# Antibody design against a charged face of a Methanosarcinales lipoate–protein ligase

This site on a lipoate–protein ligase from Methanosarcinales posed a problem of mixed chemistry. Arginines and aspartates lay close together, beside loops and helices bearing tyrosine, leucine and alanine. An antibody Fv had to accommodate both signs of charge while covering the nonpolar surface between them. All structures and binding effects described here were computed, and none was checked by experiment.

Target sequence: MSRRIGLYKSRGGLIRCEVTLDRDRIRDIILSGDFFLYPEDALIHVTDALYGLSIRSREALVRAIENVYAEYGIISPGCEPADFVSAIRDAIKEENEGVTGEWMSGV

Starting Fv: VH: EVQLLESGGRLVQPGGSLTLSCAASGFTFNDYNMSWLRQAPGKGLEWVSGISWRLNRAYYAASVKGRFTISRDNSKNTLYLQMNSLTADDTAVYYCAKGADPADQFSYLDYWGQGTLVTVSS VL: DIQMTQSPSTLSASVGDRVNITCRASQSIIDSLAWYQQKPGKAPKFLMYKGSNLHTGVPSRFSGSGSGTEFTLTISSLQPDDFATYYCQHTLLAPMTFGQGTKVEIK

Structure prediction before any mutation:
Amino acid sequence: MSRRIGLYKSRGGLIRCEVTLDRDRIRDIILSGDFFLYPEDALIHVTDALYGLSIRSREALVRAIENVYAEYGIISPGCEPADFVSAIRDAIKEENEGVTGEWMSGV
Amino acid sequence: EVQLLESGGRLVQPGGSLTLSCAASGFTFNDYNMSWLRQAPGKGLEWVSGISWRLNRAYYAASVKGRFTISRDNSKNTLYLQMNSLTADDTAVYYCAKGADPADQFSYLDYWGQGTLVTVSS
Amino acid sequence: DIQMTQSPSTLSASVGDRVNITCRASQSIIDSLAWYQQKPGKAPKFLMYKGSNLHTGVPSRFSGSGSGTEFTLTISSLQPDDFATYYCQHTLLAPMTFGQGTKVEIK
């Protein structure tokens, strides 16, 4: 499994994503850059919630981060859950070429 | 062979508390997500709670959130469900079930226990 | 939360009949659907995942189709052992909700 890197410029800073996939599932993910998340351990909870999620559903990825935001009272000036997902989708854009949503048959 | 055995179900009064246990064997317990399900008499299945293997992240159905606590003890291969503030609506057979694929945050349930009955009644 | 709705709630059929059970999700779950069989007084038994992949030992008369929001379980030629209640479940996000069940009973 190869590491993939994506970037997304949010209003609150650059988001860098390093992701490793197992088939279509997130095996490992590192989010970094010049954004801010509060409280201090917010990023650990965000990345843990993304582990093992399918990359084929943007909505599922966004909702997983939104649920963690609500659970831990996360504050991120200028960054929204969707911005982190944009960095993830940038990292996997080549992987995503053969998959076009729910209509595709086969793997 | 995978085996799951629930225990601790009994009659309790409304407002009471109860802890259920699930003894697991036949697989590497530490590597799998686990879930609790329930089925009220004559009714359908309800997913109650799940716990991840990575960081023991707990998930709850809205009907039990704040009242129930899922936990696991990997050294004893045992899954737990602490149930507080019980009402008649919690009367059900409770099942322990194993998640099938550790690569999935949420996976289908390939092995189930036989269940333990909880009755909440005056 | 994603709502799962099965139809019909009850189905009367004879041995040898072709039986179709439908499961509808309130939003797209891509292919993240499992089917279970339950007989009275027994724990549910896992049948298939990702809408169509049979568990080891499940007879080939069982098949599944669909993606997105609508899925179908088909029994091509109903056998006496198949009279049971069938449940669908999504596995996209927590809570992993079930349909209300479809009881298949002898006509």
């Amino acid at each position: 499994m190869s590491r993939r890197i994506g970037l997304y410029k949010s209003r609150g800073g650059l988001i860098r994503c390093e992701v490793t996939l197992d088939r279509d599932r997130i095996r490992d993910i590192i989010l970094s850059g010049d954004f801010f998340l509060y409280p201090e351990d917010a990023l650990i909870h965000v990345t843990d919630a993304l582990y093992g999620l399918s990359i084929r559903s943007r909505e599922a990825l966004v909702r997983a981060i939104e649920n963690v935001y609500a659970e831990y009272g996360i504050i991120s000036p200028g960054c929204e859950p969707a911005d982190f997902v944009s960095a993830i989708r940038d990292a996997i854009k080549e992987e995503n070429e053969g998959v076009t949503g729910e209509w595709m048959s086969g793997v | 062979e995978v085996q799951l055995l629930e225990s601790g179900g009994r009659l309790v009064q409304p407002g009471g508390s109860l802890t259920l246990s699930c003894a697991a064997s036949g697989f590497t317990f530490n590597d799998y997500n686990m879930s609790w399900l329930r089925q009220a008499p004559g009714k359908g299945l309800e997913w109650v709670s799940g716990i991840s293997w990575r960081l023991n992240r707990a998930y709850y159905a809205a009907s039990v959130k704040g009242r129930f606590t899922i936990s696991r003890d990997n050294s004893k291969n045992t899954l737990y469900l602490q149930m507080n503030s019980l009402t008649a609506d919690d009367t059900a057979v409770y099942y322990c079930a194993k998640g099938a694929d550790p690569a999935d945050q949420f996976s289908y349930l390939d092995y189930w226990g036989q269940g333990t009955l909880v009755t909440v009644s005056s | 939360d994603i709502q799962m709705t099965q139809s019909p709630s009850t189905l009367s059929a004879s041995v040898g009949d072709r039986v179709n059970i439908t499961c509808r999700a309130s939003q797209s779950i891509i292919d993240s659907l499992a089917w279970y069989q339950q007989k009275p007084g027994k724990a549910p038994k896992f049948l298939m995942y990702k809408g169509s992949n049979l568990h080891t030992g499940v007879p080939s008369r069982f098949s599944g189709s669909g993606s997105g929001t609508e899925f179908t379980l088909t029994i091509s030629s109903l056998q006496p052992d198949d009279f049971a209640t069938y449940y669908c479940q999504h596995t996209l996000l927590a809570p992993m909700t079930f349909g209300q069940g479809t009881k298949v009973e002898i006509k």

Residues are numbered sequentially along each chain. Each mutant was made from the incumbent, the best design up to that point, and compared with it.

## The heavy loops and target D48 and Y51

The first mutant combined heavy N33S and A100G, at positions in CDR-H1 and CDR-H3 that had no steady target contact. Predicted affinity fell sharply. The new residues made no steady contact either, but heavy Q105 lost its packing and backbone hydrogen bond with target G52. One or both of the original residues may have supported the shape of CDR-H3.

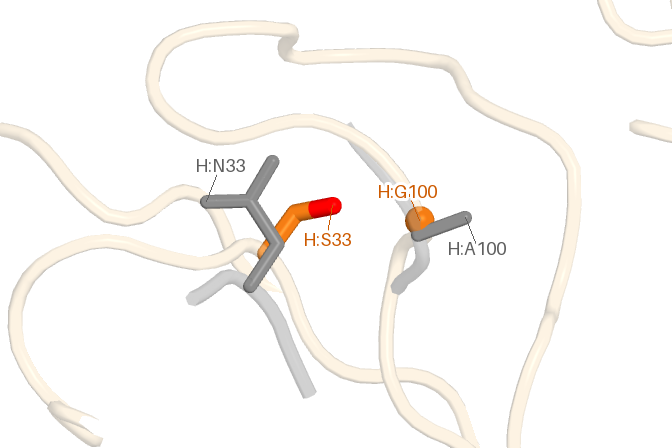
Heavy N33S and A100G, with old side chains gray and new ones orange; target residues, blue in close-ups, are too distant to appear here. Here and below, any dashes link polar atoms that lie close in one sampled model; the text goes by what most predictions agree on, which may be fewer bonds.

Heavy R54Q replaced a CDR-H2 arginine that formed a salt bridge with target D48 and lay against Y51. It was predicted to impair binding severely, and no reliable pose emerged. Glutamine is shorter and neutral, so it could not have kept the salt bridge.

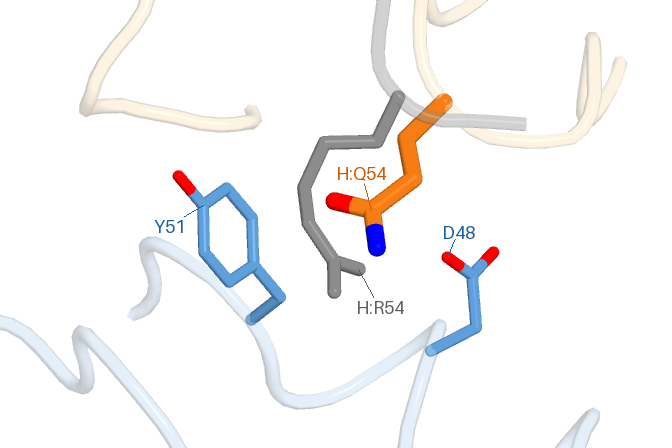
Heavy R54Q with target D48 and Y51.

Heavy W53V was paired with light I30K. The tryptophan had rested on target Y51, and the CDR-L1 isoleucine on target R56 and S57. Predicted binding was greatly reduced, with the Fv's placement uncertain. Lost aromatic surface or a new positive charge near target R56 could each have been responsible.

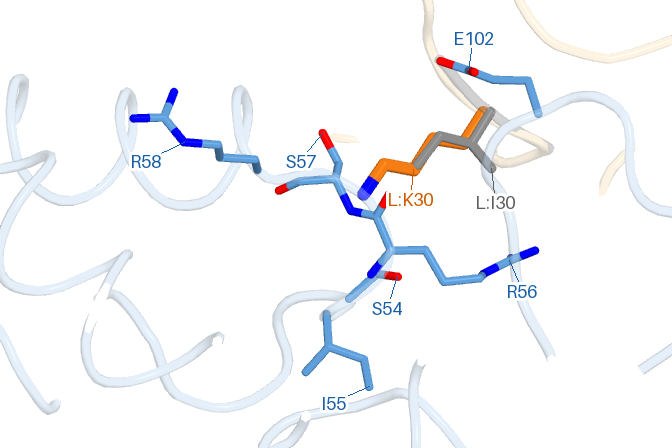
Light I30K, laid onto the incumbent's pose, with nearby target residues including R56, S57 and R58.

Heavy R54W put an aromatic ring in place of the arginine contacting target D48 and Y51. Predicted affinity dropped steeply, again without a dependable pose. Together with the glutamine result, this suggested that neither bulk nor neutral polarity could stand in for arginine.

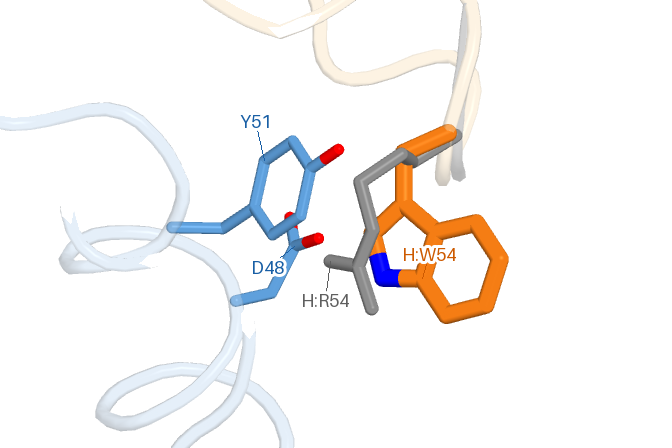
Heavy R54W, laid onto the incumbent's pose, with target D48 and Y51.

Heavy L55N changed the adjacent leucine, which packed against target D48. The modelled interface improved, and this mutant became the incumbent. Asparagine kept the packing and added a hydrogen bond to the D48 backbone, plausibly suiting this polar spot better.

Its neighbours also rearranged. Heavy R54 traded its salt bridge with target D48 for one with D28 and hydrogen-bonded to the R27 backbone. Heavy R57 gained packing on target A49 but lost its bond to the H45 backbone, while heavy W53 left target Y51. The benefit may therefore have come from the whole loop resettling.

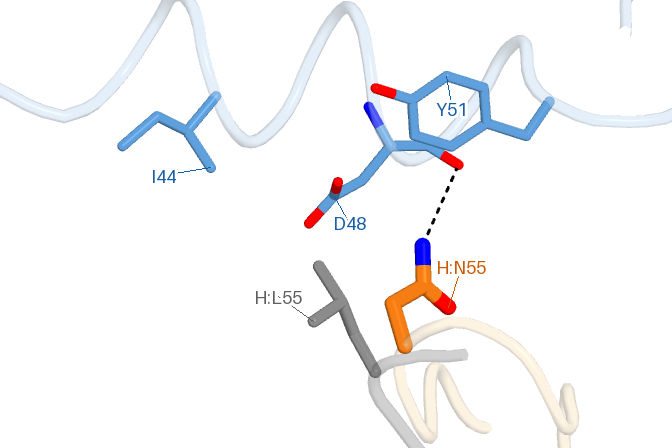
Heavy L55N with target I44, D48 and Y51.

Heavy R54E reversed the charge of the arginine now engaging target R27, D28 and Y51. It came with light S32E, at a position without steady contact. The pair was predicted to weaken binding greatly and gave no trustworthy pose. Repulsion from target D28 was a likely cause, although the light mutation could have contributed.

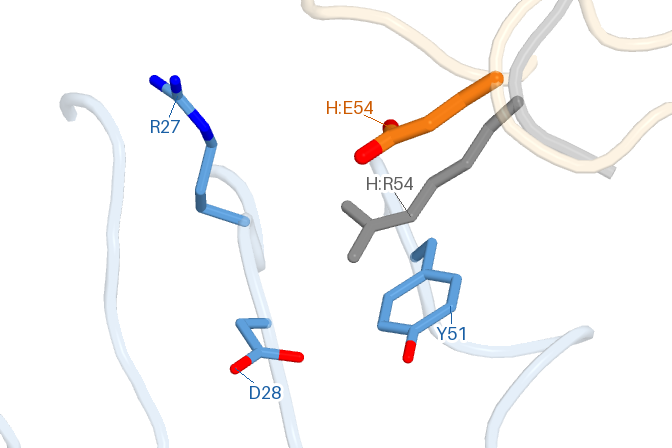
Heavy R54E with target R27, D28 and Y51.

## CDR-H3, the light loops and target L53 to A64

Heavy F106Y added a hydroxyl to a CDR-H3 ring that sat against target L53. Predicted binding was much reduced. Tyrosine still touched L53, so the contacts did not explain the loss.

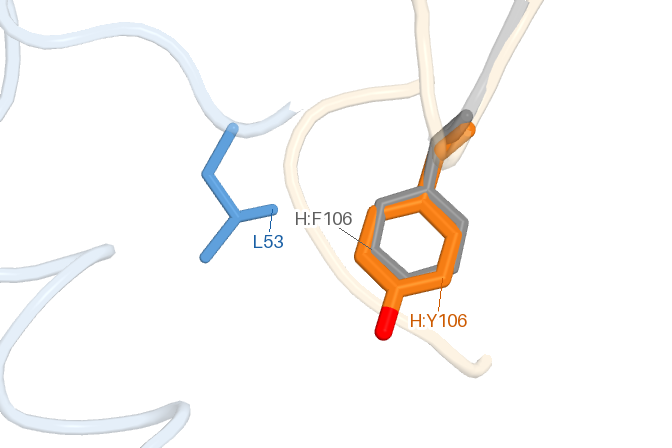
Heavy F106Y with target L53.

Heavy D101Y and light L93S altered two separate contacts: the aspartate's salt bridge with target R23, and the CDR-L3 leucine's packing on target A60 and R63. The modelled interface deteriorated badly, and no pose could be assigned with confidence. Removing the charge or shrinking the nonpolar side chain might each have been costly.

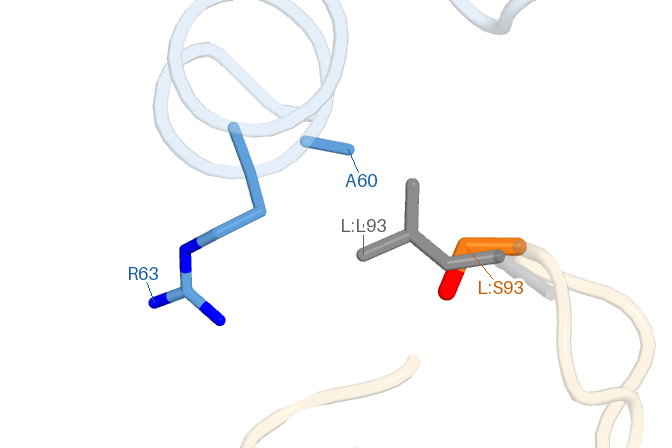
Light L93S, laid onto the incumbent's pose, with target A60 and R63.

Light I30Y and L93Q replaced the aliphatic residues covering target R56 and S57, and A60 and R63, respectively. Predicted affinity fell a long way. Tyrosine kept contact with target S57 and hydrogen-bonded to E59, but left R56. Glutamine only grazed target R63, and light L92 lost its contact with A60. The new hydrogen bond apparently did not make up for the lost packing.

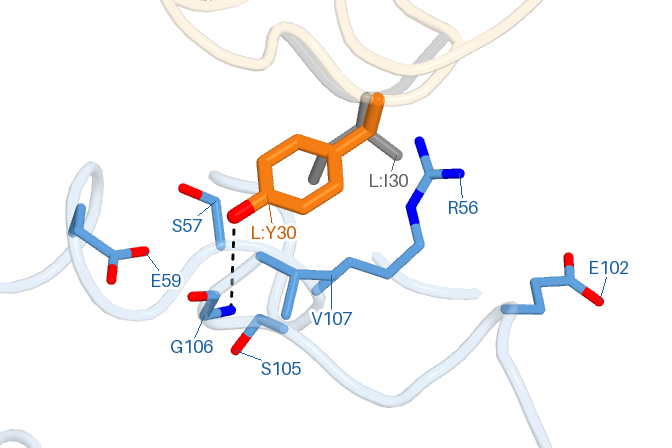
Light I30Y with nearby target residues including R56, S57 and E59.

Light I30T shortened the residue on target R56 and S57, while light S32D put an acid where serine had no steady contact. Predicted binding was improved, and both mutations were carried forward. Threonine still lay against target R56, and aspartate formed salt bridges with both R25 and R56. Light K50 gained a salt bridge with target D24, though it also approached the like-charged R25. An acid between two arginines was the most plausible source of the gain, but neither mutation was tested alone.

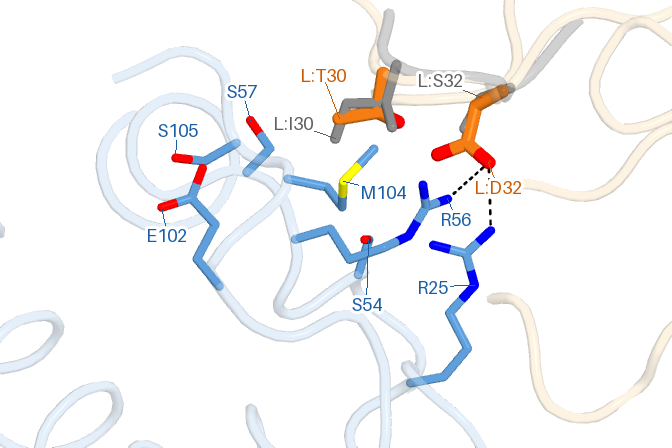
Light I30T and S32D with nearby target residues including R25, S54, R56 and S57.

Heavy S52Q lengthened a CDR-H2 serine with no steady contact, and light L93I reshaped the residue on target A60 and R63. Predicted affinity rose, making this the incumbent. Glutamine hydrogen-bonded to the target Y51 backbone, while isoleucine spread across target L53, A60, R63 and A64. Heavy R57 gained packing on target D48, but heavy N55 and Q105 gave up hydrogen bonds to the target backbone. Broader nonpolar coverage, the new hydrogen bond or both may have outweighed those losses.

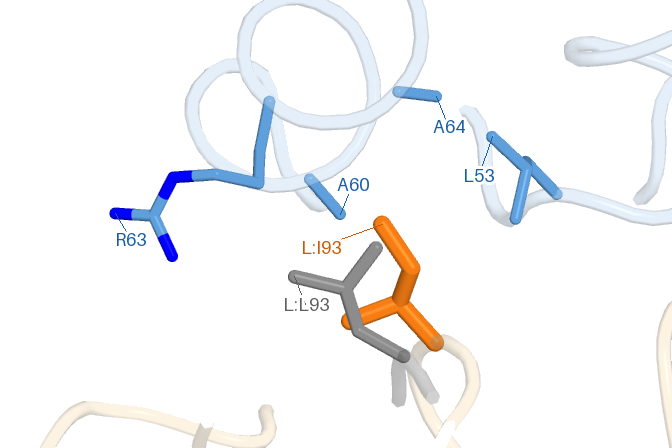
Light L93I with target L53, A60, R63 and A64.

Light L92H replaced the neighbouring leucine, which rested on target A60. It was predicted to impair binding strongly. Histidine still touched A60, and heavy Q105 recovered its bonds to the target A49 and Y51 backbone. However, three contacts disappeared: heavy Q52 with target Y51, light T30 with target R56, and light K50 with target D24. The rigid, polar ring may have shifted how the Fv sat.

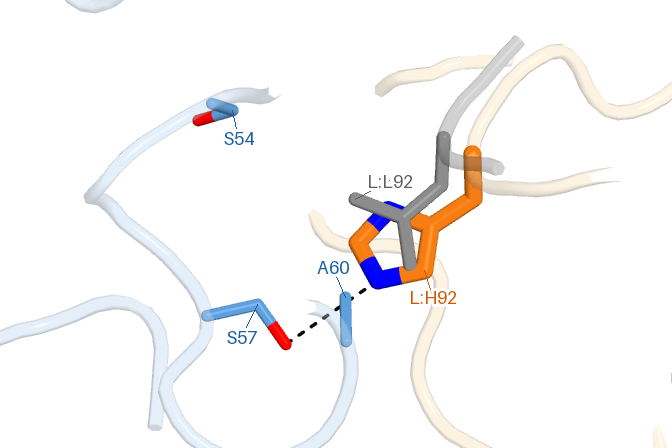
Light L92H with target S54, S57 and A60.

## Heavy A103 and the target strand around R25

Heavy N55G removed a side chain that by now only brushed target D48, while heavy A103F enlarged a CDR-H3 alanine nestled against target D22 and R25. The modelled interface deteriorated sharply. Glycine had no steady contact, and phenylalanine lay on target R27 instead. Despite new contacts from heavy D104 and Q105, heavy R54 lost its bonds to target R27 and D28, and heavy Q52 its bond to Y51. The ring may have crowded R54, or glycine may have loosened CDR-H2.

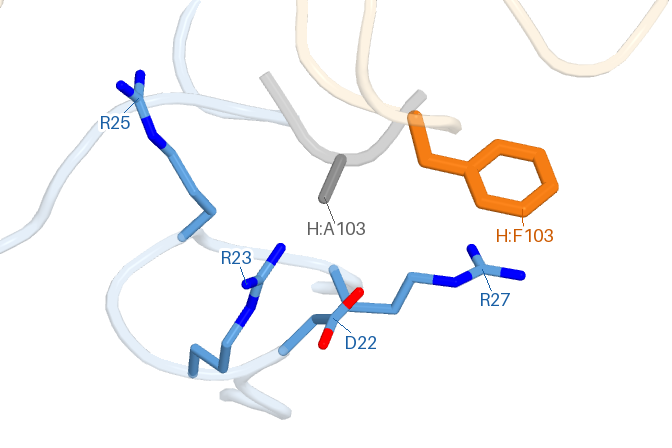
Heavy A103F with target D22, R23, R25 and R27.

Heavy A103M changed the same alanine, alongside light D32M at the aspartate bridging target R25 and R56. Predicted binding was far weaker. Heavy M103 covered target D22, R25 and R27, but light M32 only packed on target S54. Both of the aspartate's salt bridges were gone, as were the light K50 bridge to target D24 and the heavy Q52 hydrogen bond. Lost charge pairing was a likely cause, though extra bulk at heavy 103 could also have hurt.

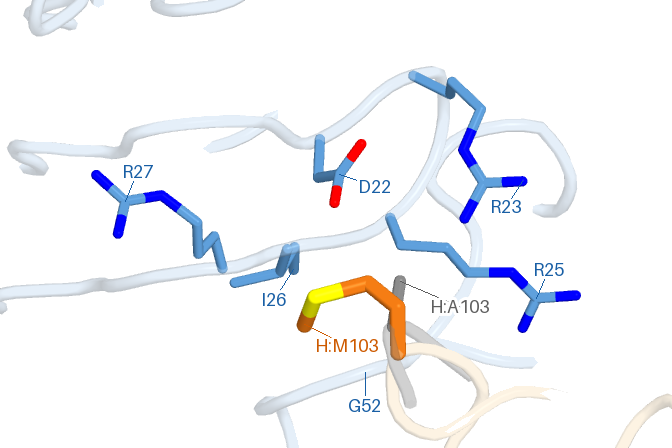
Heavy A103M with nearby target residues including D22, R25 and R27.

## CDR-H2 and the target helix around D48

Heavy W53P replaced a tryptophan that no longer had steady contact, and heavy R57V an arginine lying on target D48. Predicted affinity declined steeply. Proline had no steady contact, valine kept the D48 packing, and heavy N55 and K65 gained polar contacts with target D48 and E71, respectively. Yet heavy Q52, heavy A103 and light I93 lost contacts with target Y51, R25 and L53, in that order. Proline may have distorted the loop, or the missing charge near D48 may have mattered.

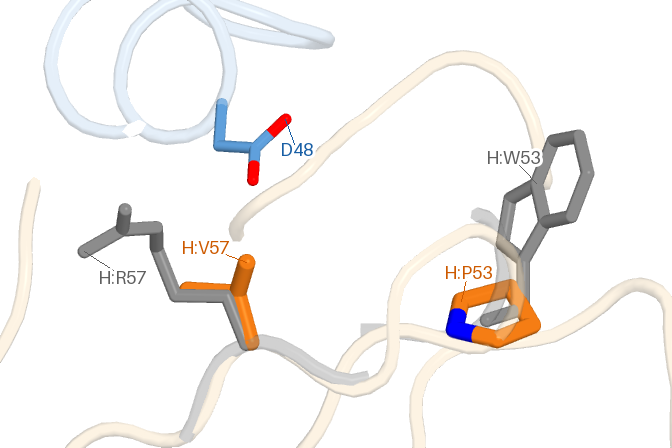
Heavy R57V and W53P with target D48, the incumbent laid onto the mutant's pose.

Heavy R54E again replaced the arginine holding target R27, D28 and Y51, this time with heavy Y59V at a tyrosine that skimmed target D48 and A49. The pair was predicted to impair binding heavily. Neither new residue had steady contact. Heavy K65 and Q105 gained polar contacts, but heavy Q52 lost target Y51 and light I93 lost target L53. The result fit a need for arginine at heavy 54, although the tyrosine's share was unresolved.

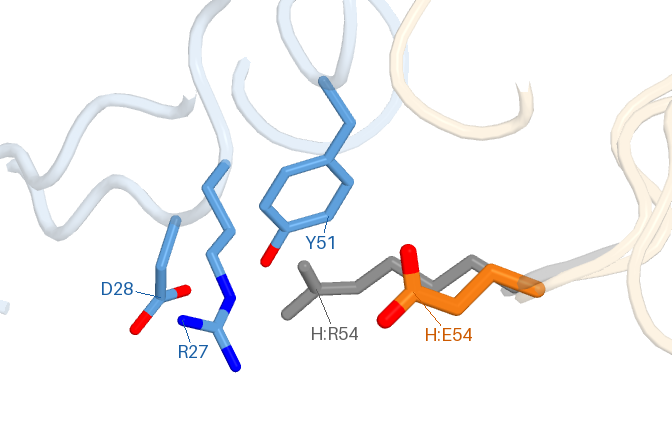
Heavy R54E with target R27, D28 and Y51.

## What the target wants

The best design carried heavy S52Q and L55N with light I30T, S32D and L93I. Its predicted binding was greatly improved over the start, and its interface was modelled with confidence.

Final Fv: VH: EVQLLESGGRLVQPGGSLTLSCAASGFTFNDYNMSWLRQAPGKGLEWVSGIQWRNNRAYYAASVKGRFTISRDNSKNTLYLQMNSLTADDTAVYYCAKGADPADQFSYLDYWGQGTLVTVSS VL: DIQMTQSPSTLSASVGDRVNITCRASQSITDDLAWYQQKPGKAPKFLMYKGSNLHTGVPSRFSGSGSGTEFTLTISSLQPDDFATYYCQHTLIAPMTFGQGTKVEIK

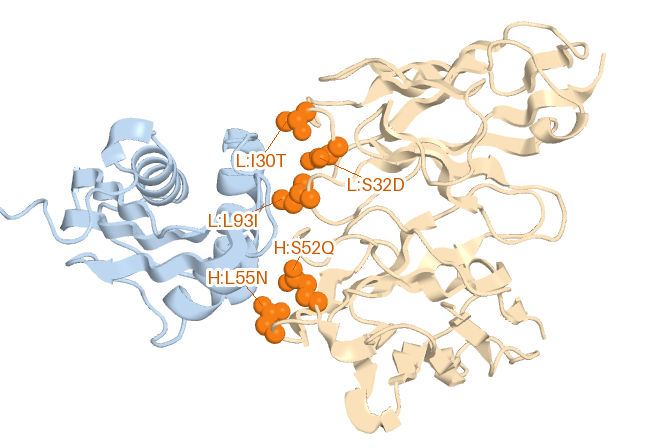
The final complex, with the target pale blue, the binder pale orange and side chains that differ from the start as orange spheres.

The predictions favored matching charge locally. Heavy R54 had the strongest support: it engaged target D28, R27 and Y51, and every mutant replacing it fared much worse. Acids faced the target's arginines, with heavy D101 at R23, heavy D104 at R25, light D31 at R56, and light D32 between R25 and R56.

Neutral amides suited the stretch from target D48 to G52. Heavy Q52 and Q105 hydrogen-bonded to the target backbone, and heavy N55 was the only gain traced to a single mutation, although its own hydrogen bond did not persist. Aliphatic side chains at light 92 and 93 suited the surface around target L53, A60 and A64, while compact residues at heavy 103 and light 30 fit beside the arginines.

The single mutants argued against replacing heavy R54, adding a hydroxyl to heavy F106, or putting histidine at light 92. Paired mutants cautioned, less firmly, against bulk at heavy 103, large or positive residues at light 30, polar residues at light 93, removal of the interface acids, and glycine or proline substitutions in the heavy loops.